Tuning a minibinder against a peptidase inhibitor family I36 protein

The starting design is a 69-residue, three-helix minibinder set against a peptidase inhibitor family I36 protein from Pseudonocardiaceae. Its first two helices flank the target's N-terminal helix, the second also reaches a loop, and the third lies across several strands. All structures and binding outcomes here come from a prediction model, and none has been measured.

Target sequence: MAATATAVAAVALAWAPANAASAGGTTCLLLAGGGARCTADNAEAERIAAANTHVVTVWENPGYTGVGIQYFKPGGGCTAESDFSPADYGFDIPLLNGARWVSSVRKVDTGHCNWVLVGPSGGRSTEVEGDWPRLSELGDGWDNRAVRILVD

Starting design: SSAAERSEAVRRLVEALYDQGMSLDEVLKEAIRRYKEQVQGTEEEDQEFRQVLLALALQAQQERAEAQQ

Predicted complex (target, then binder):
């Protein structure tokens, strides 16, 4: 309790009254075995970007705005093969404030990386080849629904 | 404050919440609740907080998992 209260106070001092925000992102690299290494540090994000493939960014709001996660995978881009095995290129999406939140997806890889969303019951969206600025319009509606994104 | 000072403050909060036994989802939810109680931020400031928090909570989760191996 005392450590938490001290930490909250430090956050309040650091955020109020300044708005000199540097727009750090969340950059995540898929690890062998299915986890991810994520960083807010620009230097680490640059190292990840230099050595890996940026496949998609998922976004809180339609139109690629709000909170985002940039997902990288090891190796080069994808092939045109669309088997969508979860063991190959899958990223779990955490809850934000207790809720599902992804409302748009931007494909970043210039190769053949397509993507599929996975829902809470394991159902999958149609495969998407490109950007999708408003997930409420994907299939039967994928706004604030995905628990995982697959990239192939 | 600097980006480094902001990140360090959030890191301390994240670590304190994990030390209480919270899961990733609980850490994210509680940190946002505490922030909203104390900070009257603009939409841009609030979004920055959530972005920094998400990155650091995910980073810390991985570090803690590795430390237990």

Each variant is compared with the parent, the best design up to that point. Mutations are always in the binder, and the target's residues are identified as such.

The first variant makes E45->Q and Q47->T in helix 3, where E45 forms a backbone hydrogen bond with target W15 and Q47 rests on target G66. Predicted affinity increases, and both mutations enter the parent. Q45 hydrogen-bonds to the W15 backbone and packs against that residue, while T47 keeps the G66 contact. A neutral amide may suit this nonpolar spot better than a carboxylate, though the two effects cannot be separated.

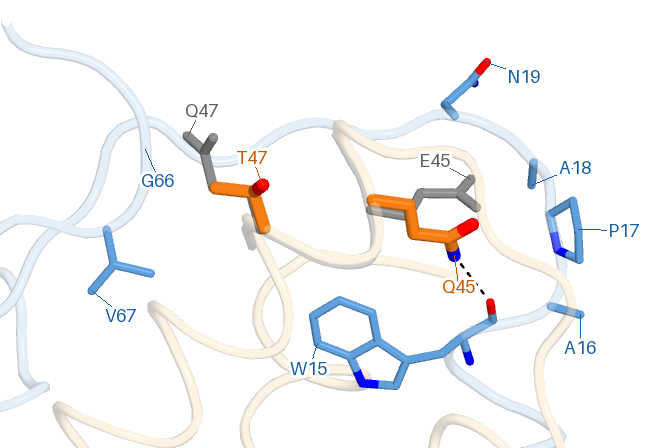
E45->Q and Q47->T near target W15 and G66, with old side chains in gray, new ones in orange and target residues in blue. Throughout, dashed lines are the polar contacts of just the one model drawn; the text goes by what most predictions agree on, which may be fewer bonds.

Y35->F and F49->Y remove a hydroxyl from one aromatic ring and add it to another; both rings lie against target W15. The pair is predicted to be deleterious. Each new ring touches target V11 as well as W15, so lost packing at these positions is not the explanation. Burying a hydroxyl at position 49 could be costly.

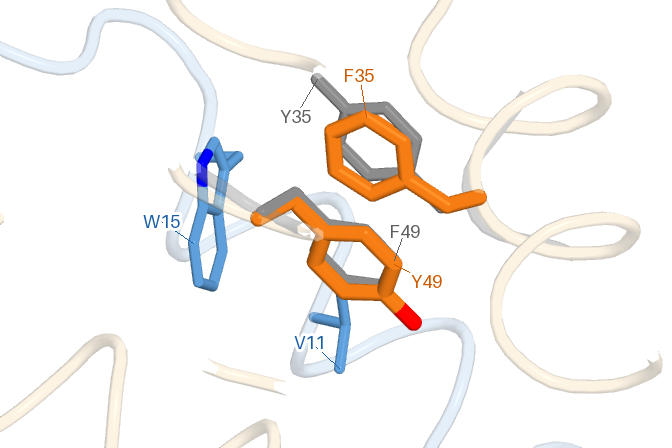
Y35->F and F49->Y beside target V11 and W15.

A16->E puts an acid in helix 1, where alanine packs against target T4. This variant is superior by the score and becomes the parent. E16 only grazes target A7, while binder V39 and F49 pick up target A12 and V11. A small resettling along the target helix may help, but the glutamate's own contacts do not explain the gain.

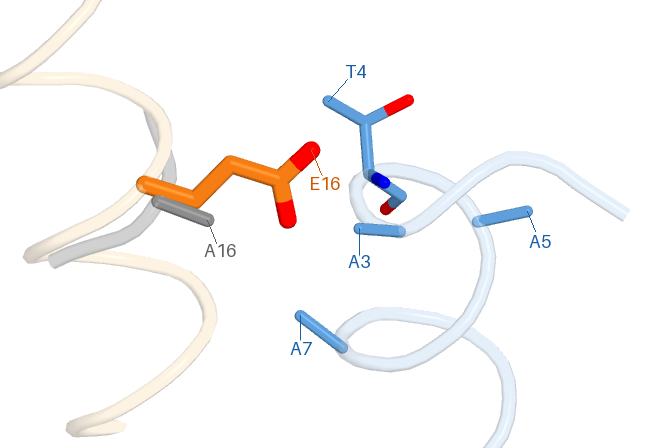
A16->E near target T4 and A7.

Next come A3->S, at a residue that just brushes target S22, and D25->H, at a helix 2 residue lying against target L95. Predicted affinity decreases sharply. Neither new residue holds a steady contact, and binder K29 loses target N97 and G98. Helix 2 seems to loosen from this loop, perhaps because histidine fits poorly where the smaller aspartate sat.

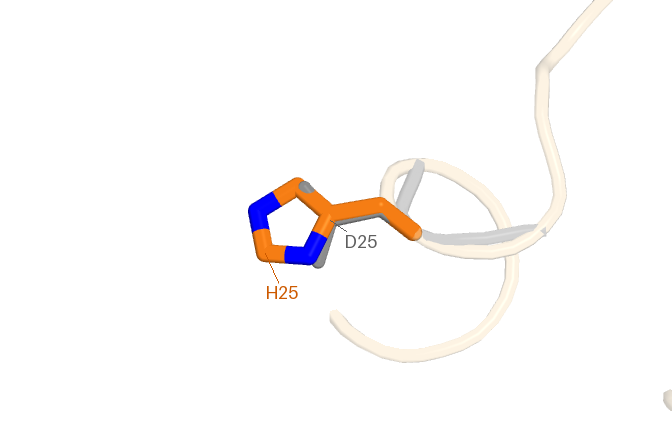
The site of D25->H, with the parent laid onto the variant's pose.

The following variant combines V10->I, K29->F, Q45->E and Q59->E. In the parent, V10 and Q45 meet target W15, K29 lies on target N97 and G98, and Q59 hydrogen-bonds to target T39 and A40. It is less likely to bind, by the model. I10 adds target V11, F29 keeps only N97, E45 retains its backbone bond, and E59 keeps both hydrogen bonds but loses packing on T39. The added negative charge is one possible cause among several.

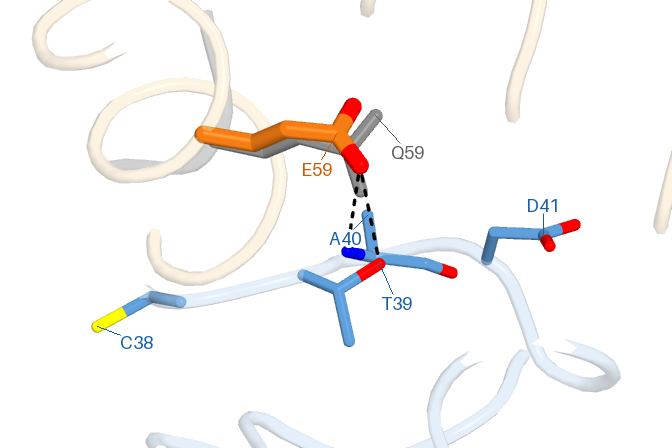
Q59->E beside target T39 and A40.

S2->D alters a residue at the binder's N-terminus that has no steady partner. The mutation is predicted to be neutral, and the parent stays. Aspartate finds no partner either, as might be expected at an exposed chain end.

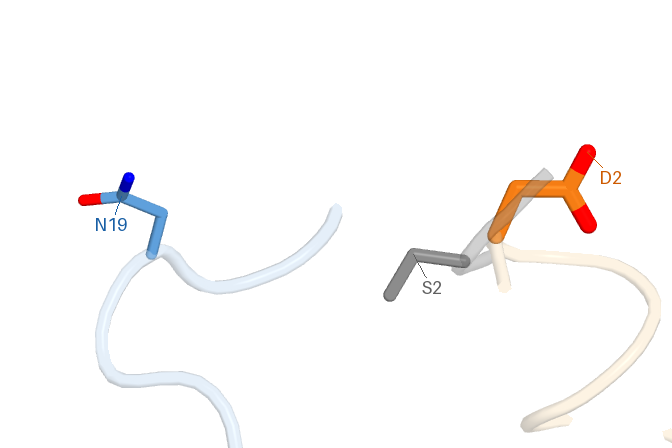
S2->D near target N19.

R6->E reverses the charge of a residue that lies on target A14 and W15 and bonds to the backbone of target A20. It comes with L56->I, next to target A40. Predicted affinity is essentially unchanged. E6 touches target A14 and P17, I56 keeps A40, and the pose shifts, with binder A9 and L13 losing contacts on the target helix. This end of the interface appears able to rearrange at little cost.

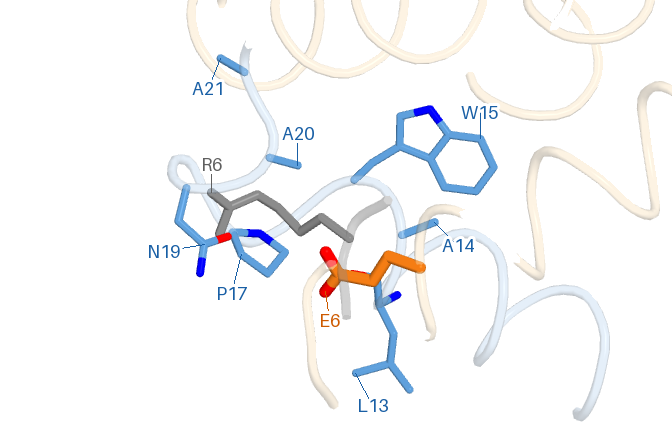
R6->E near target A14, W15 and P17.

R50->H replaces a helix 3 arginine that forms a salt bridge with target E60 and lies across target V67. This single mutation is expected to reduce affinity greatly. H50 loses the bridge and hardly reaches V67. Histidine is shorter and mostly uncharged at neutral pH, so it probably supplies neither the reach nor the charge this site needs.

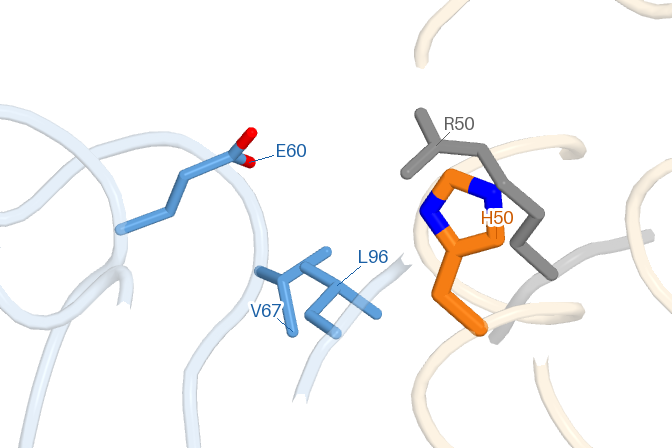
R50->H with target E60, V67 and L96.

Further along helix 3, L58->P changes a leucine nestled against target C38 and P94. The variant is far inferior by the score. P58 has no steady contact, and the binder moves, bringing its K36 to target R106, K107 and V108. Proline lacks the backbone NH that a helix uses for hydrogen bonding, so the loss may reflect a distorted helix as well as missing hydrophobic packing.

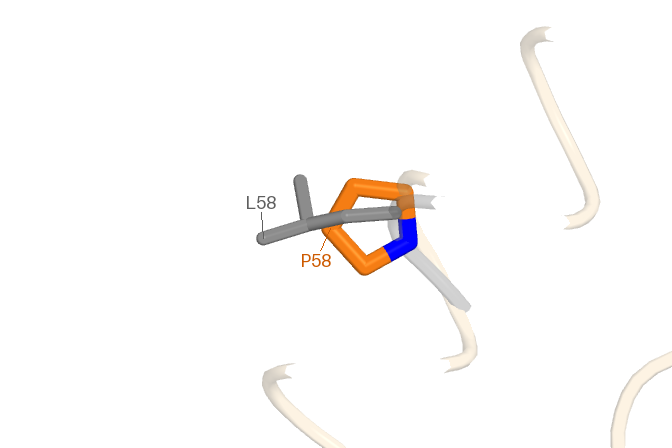
The site of L58->P, with the parent laid onto the variant's pose.

Another variant brings together S7->R, K29->V, A55->G and Q62->N. S7 has no steady partner, K29 touches target N97 and G98, A55 sits on target T26 and A40, and Q62 lies against target R37. The set is predicted to be beneficial, and all four mutations pass into the parent. R7 bonds to the backbone of target A23, V29 keeps N97, G55 makes a backbone hydrogen bond with T26, and N62 bonds to the backbones of target A36 and C38. Smaller residues at 55 and 62 may let helix 3 settle closer to the strands, although no single mutation can be credited.

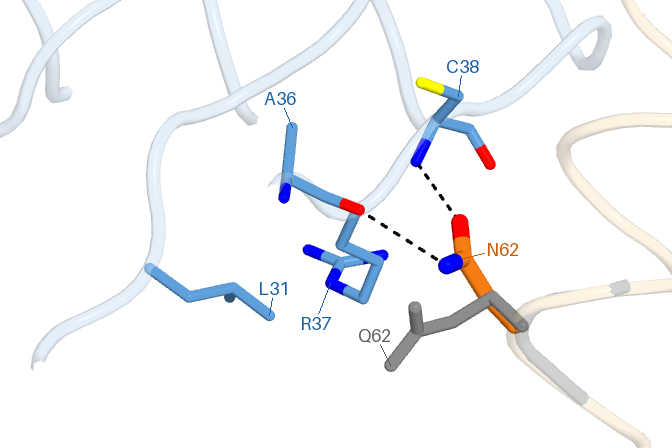
Q62->N beside target A36, R37 and C38.

A9->L, L24->Y, Y35->F and Q51->R are then tried together. A9 touches target A10 and V11, L24 skims target P94, and Y35 rests on target W15. Q51 packs against target G25 and V67 and hydrogen-bonds to target T26 and G68. By the model, binding is about as likely as before, so none is kept. L9 retains its partners, F35 adds V11, and Y24 packs on P94 and bonds to the backbone of target L95. R51 trades the glutamine's network for a bond to the backbone of target G66. Gains and losses may cancel.

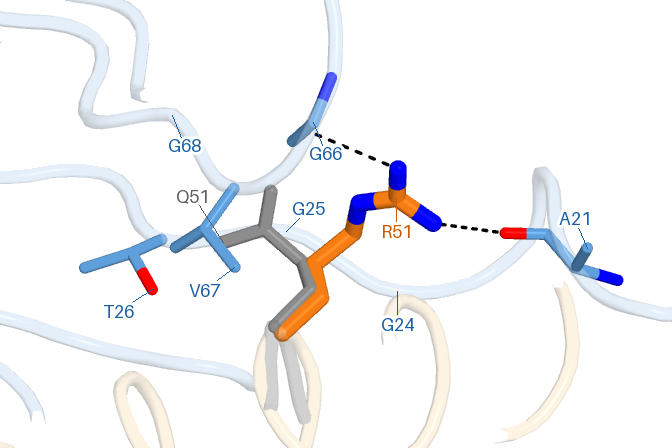
Q51->R among target T26, G66, V67 and G68.

I32->Y enlarges a helix 2 residue that packs against target N97. Predicted affinity decreases. Y32 still touches N97 and gains no partner, while binder Q51 loses its backbone bond with target T26. The ring may be too bulky here, nudging the rest of the interface.

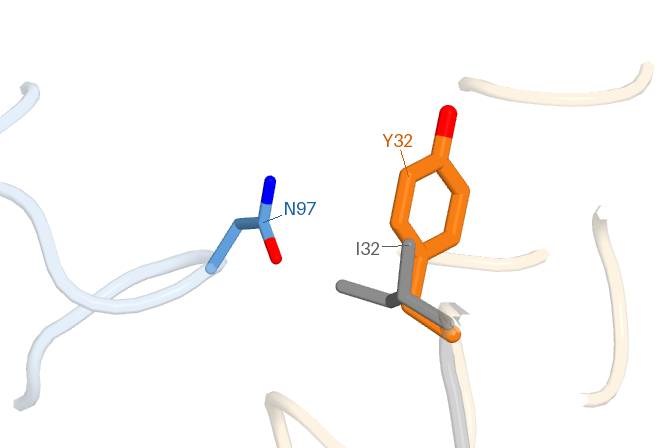
I32->Y beside target N97.

One turn away, L28->V shortens a side chain in light contact with target L95 and N97. The score barely moves, and leucine is retained. V28 makes similarly faint contacts with target L96 and N97, suggesting that the leucine's extra length contributes little.

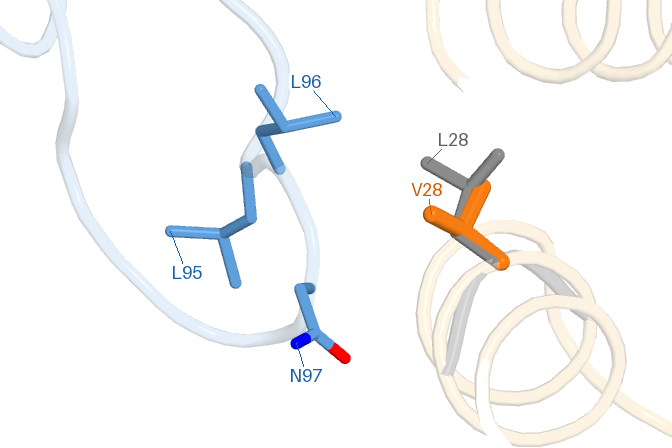
L28->V near target L95, L96 and N97.

L54->N swaps a helix 3 leucine, packed against target I69, for a polar residue of similar size. The variant is much less likely to bind, by the model, which can no longer place it with confidence. There are thus no reliable new contacts to describe. The surroundings are largely hydrophobic, and an amide buried there would probably give up water without finding compensating hydrogen bonds.

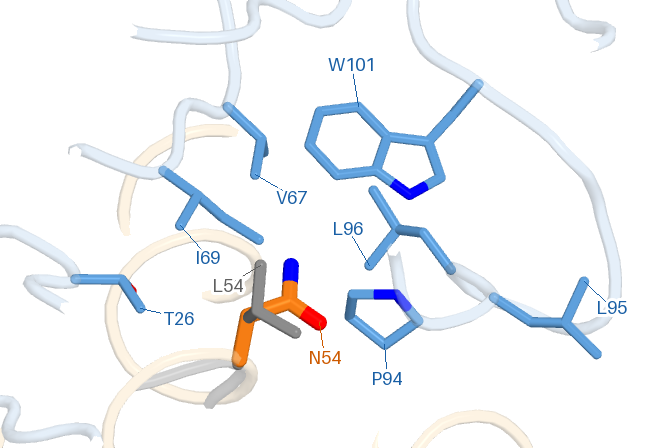
L54->N laid onto the parent's pose, near target V67, I69, P94 and W101.

R7->E and Y35->E place acids where the parent touches target A23 and W15, respectively. The combination is predicted to be neutral and is not carried forward. Neither glutamate makes a steady contact, and the pose shifts. Both original contacts therefore look dispensable, which cautions against attributing the earlier gain to R7.

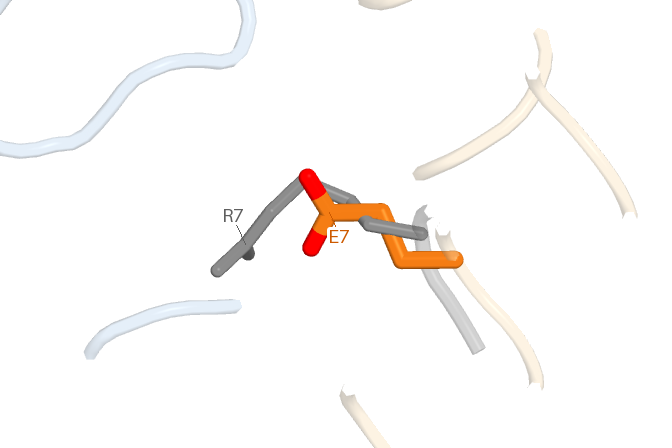
The site of R7->E, with the parent laid onto the variant's pose.

A3->V, A9->V, L28->K and R50->D span all three helices. A3 touches target A23, A9 touches target A10 and V11, L28 lightly meets target L95 and N97, and R50 pairs with target E60. Predicted affinity decreases steeply. In a shifted pose, V3 meets target W15, V9 loses contact, K28 bonds to the L95 backbone, and D50 only grazes target V67 and L96. Given the histidine result, the lost salt bridge is the leading suspect, and aspartate may even repel E60.

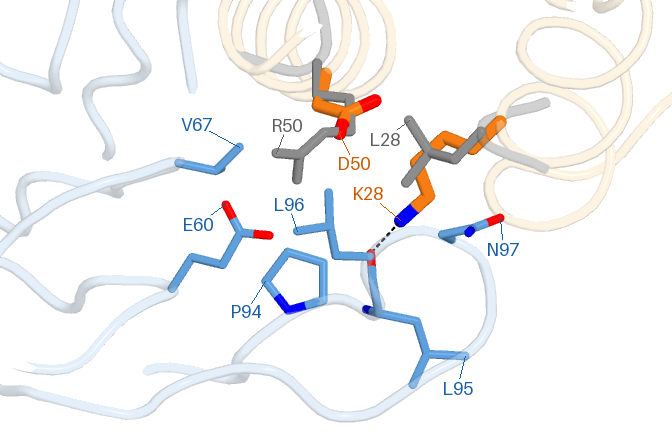
R50->D and L28->K near target E60, V67, L95 and N97.

A3->S and R6->E now appear together, on a parent whose A3 touches target A23 and whose R6 contacts target A14, W15 and A21. The variant is level with the parent by the score. S3 loses contact, while E6 keeps A14 and W15 and bonds to the backbone of target A16. Position 6 again tolerates an acid. The tolerance of S3 also points toward D25->H as the cause of the earlier loss, though the parent has changed since.

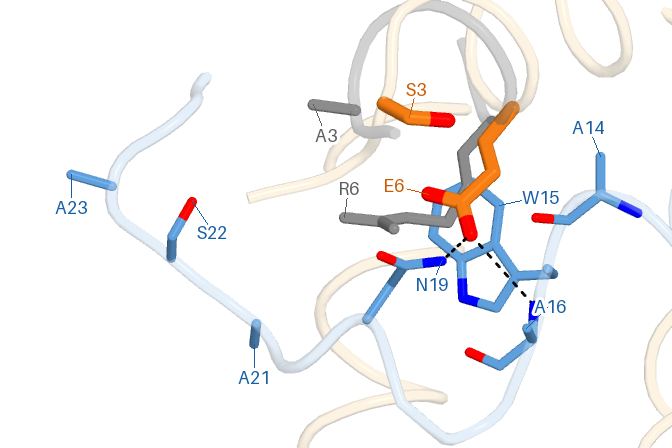
R6->E and A3->S near target A14, W15, A16 and A23.

R7->K keeps the positive charge on a residue that bonds to the backbone of target A23. No appreciable change in affinity is expected, and arginine stays. K7 preserves that bond and adds others to target A40 and N42. Since glutamate is also tolerated here, these probably exposed hydrogen bonds seem to be worth little.

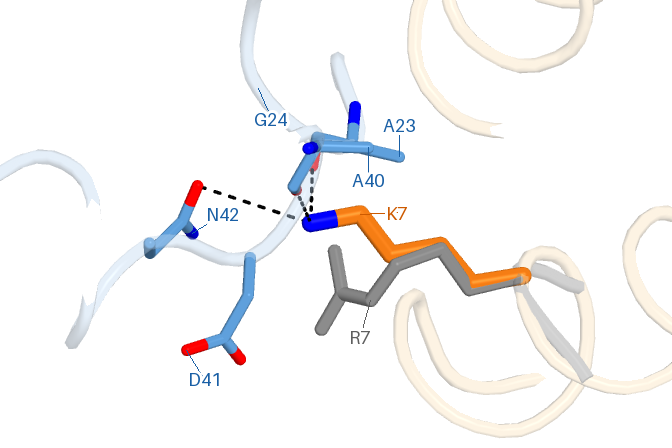
R7->K with target A23, A40 and N42.

V10->L, R12->Y, R50->I and Q59->Y make up the next variant. V10 rests on target W15, R12 skims target A7 and A10, R50 bridges to target E60, and Q59 hydrogen-bonds to target T39 and A40. The set is predicted to be strongly deleterious, and the model finds no convincing way to dock it. Isoleucine cannot form the salt bridge, which fits the other losses at position 50, but the remaining mutations may contribute too.

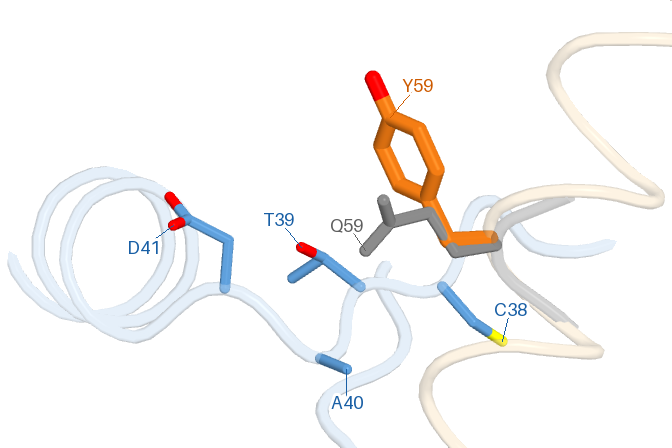
Q59->Y laid onto the parent's pose, beside target T39 and A40.

The best design overall carries S7->R, A16->E, K29->V, E45->Q, Q47->T, A55->G and Q62->N. It is far superior to the starting design by the score, and its interface is predicted with confidence.

Final design: SSAAERREAVRRLVEELYDQGMSLDEVLVEAIRRYKEQVQGTEEQDTEFRQVLLGLALQAQNERAEAQQ

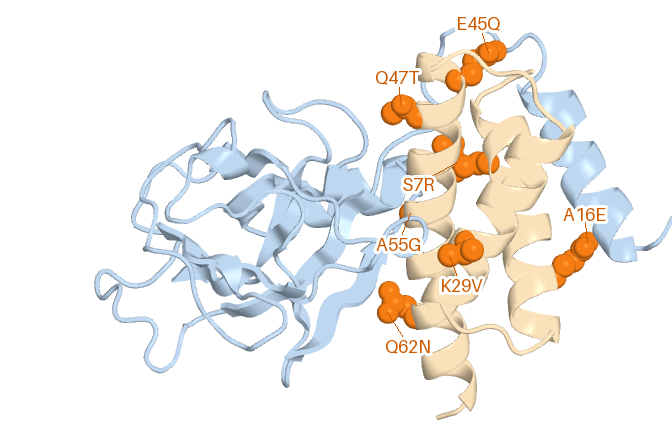
The final complex, with the target in pale blue, the binder in pale orange and side chains that differ from the start as orange spheres.

Against this target, the predictions favor a binder anchored through helix 3. Position 50 calls for a long, positively charged side chain that reaches target E60, and position 54 for a hydrophobic one against target I69. Leucine at 58 keeps the helix regular while covering target C38 and P94. Glycine at 55, glutamine at 59 and asparagine at 62 hydrogen-bond to the target's strands and an adjoining loop, and glutamine at 45 and phenylalanine at 49 meet target W15, though the evidence for these comes only from combined mutations. On helix 2, the predictions prefer isoleucine to tyrosine at 32 and probably aspartate to histidine at 25. Glutamate is favored over alanine at 16, for unclear reasons.

Positions 2, 6, 7 and 35 appear permissive, and extra hydrogen bonds at 7 bring no predicted benefit. The changes to avoid, by the model, are removing the charge at 50, making 54 polar, putting proline into helix 3 and crowding target N97 with an aromatic ring at 32.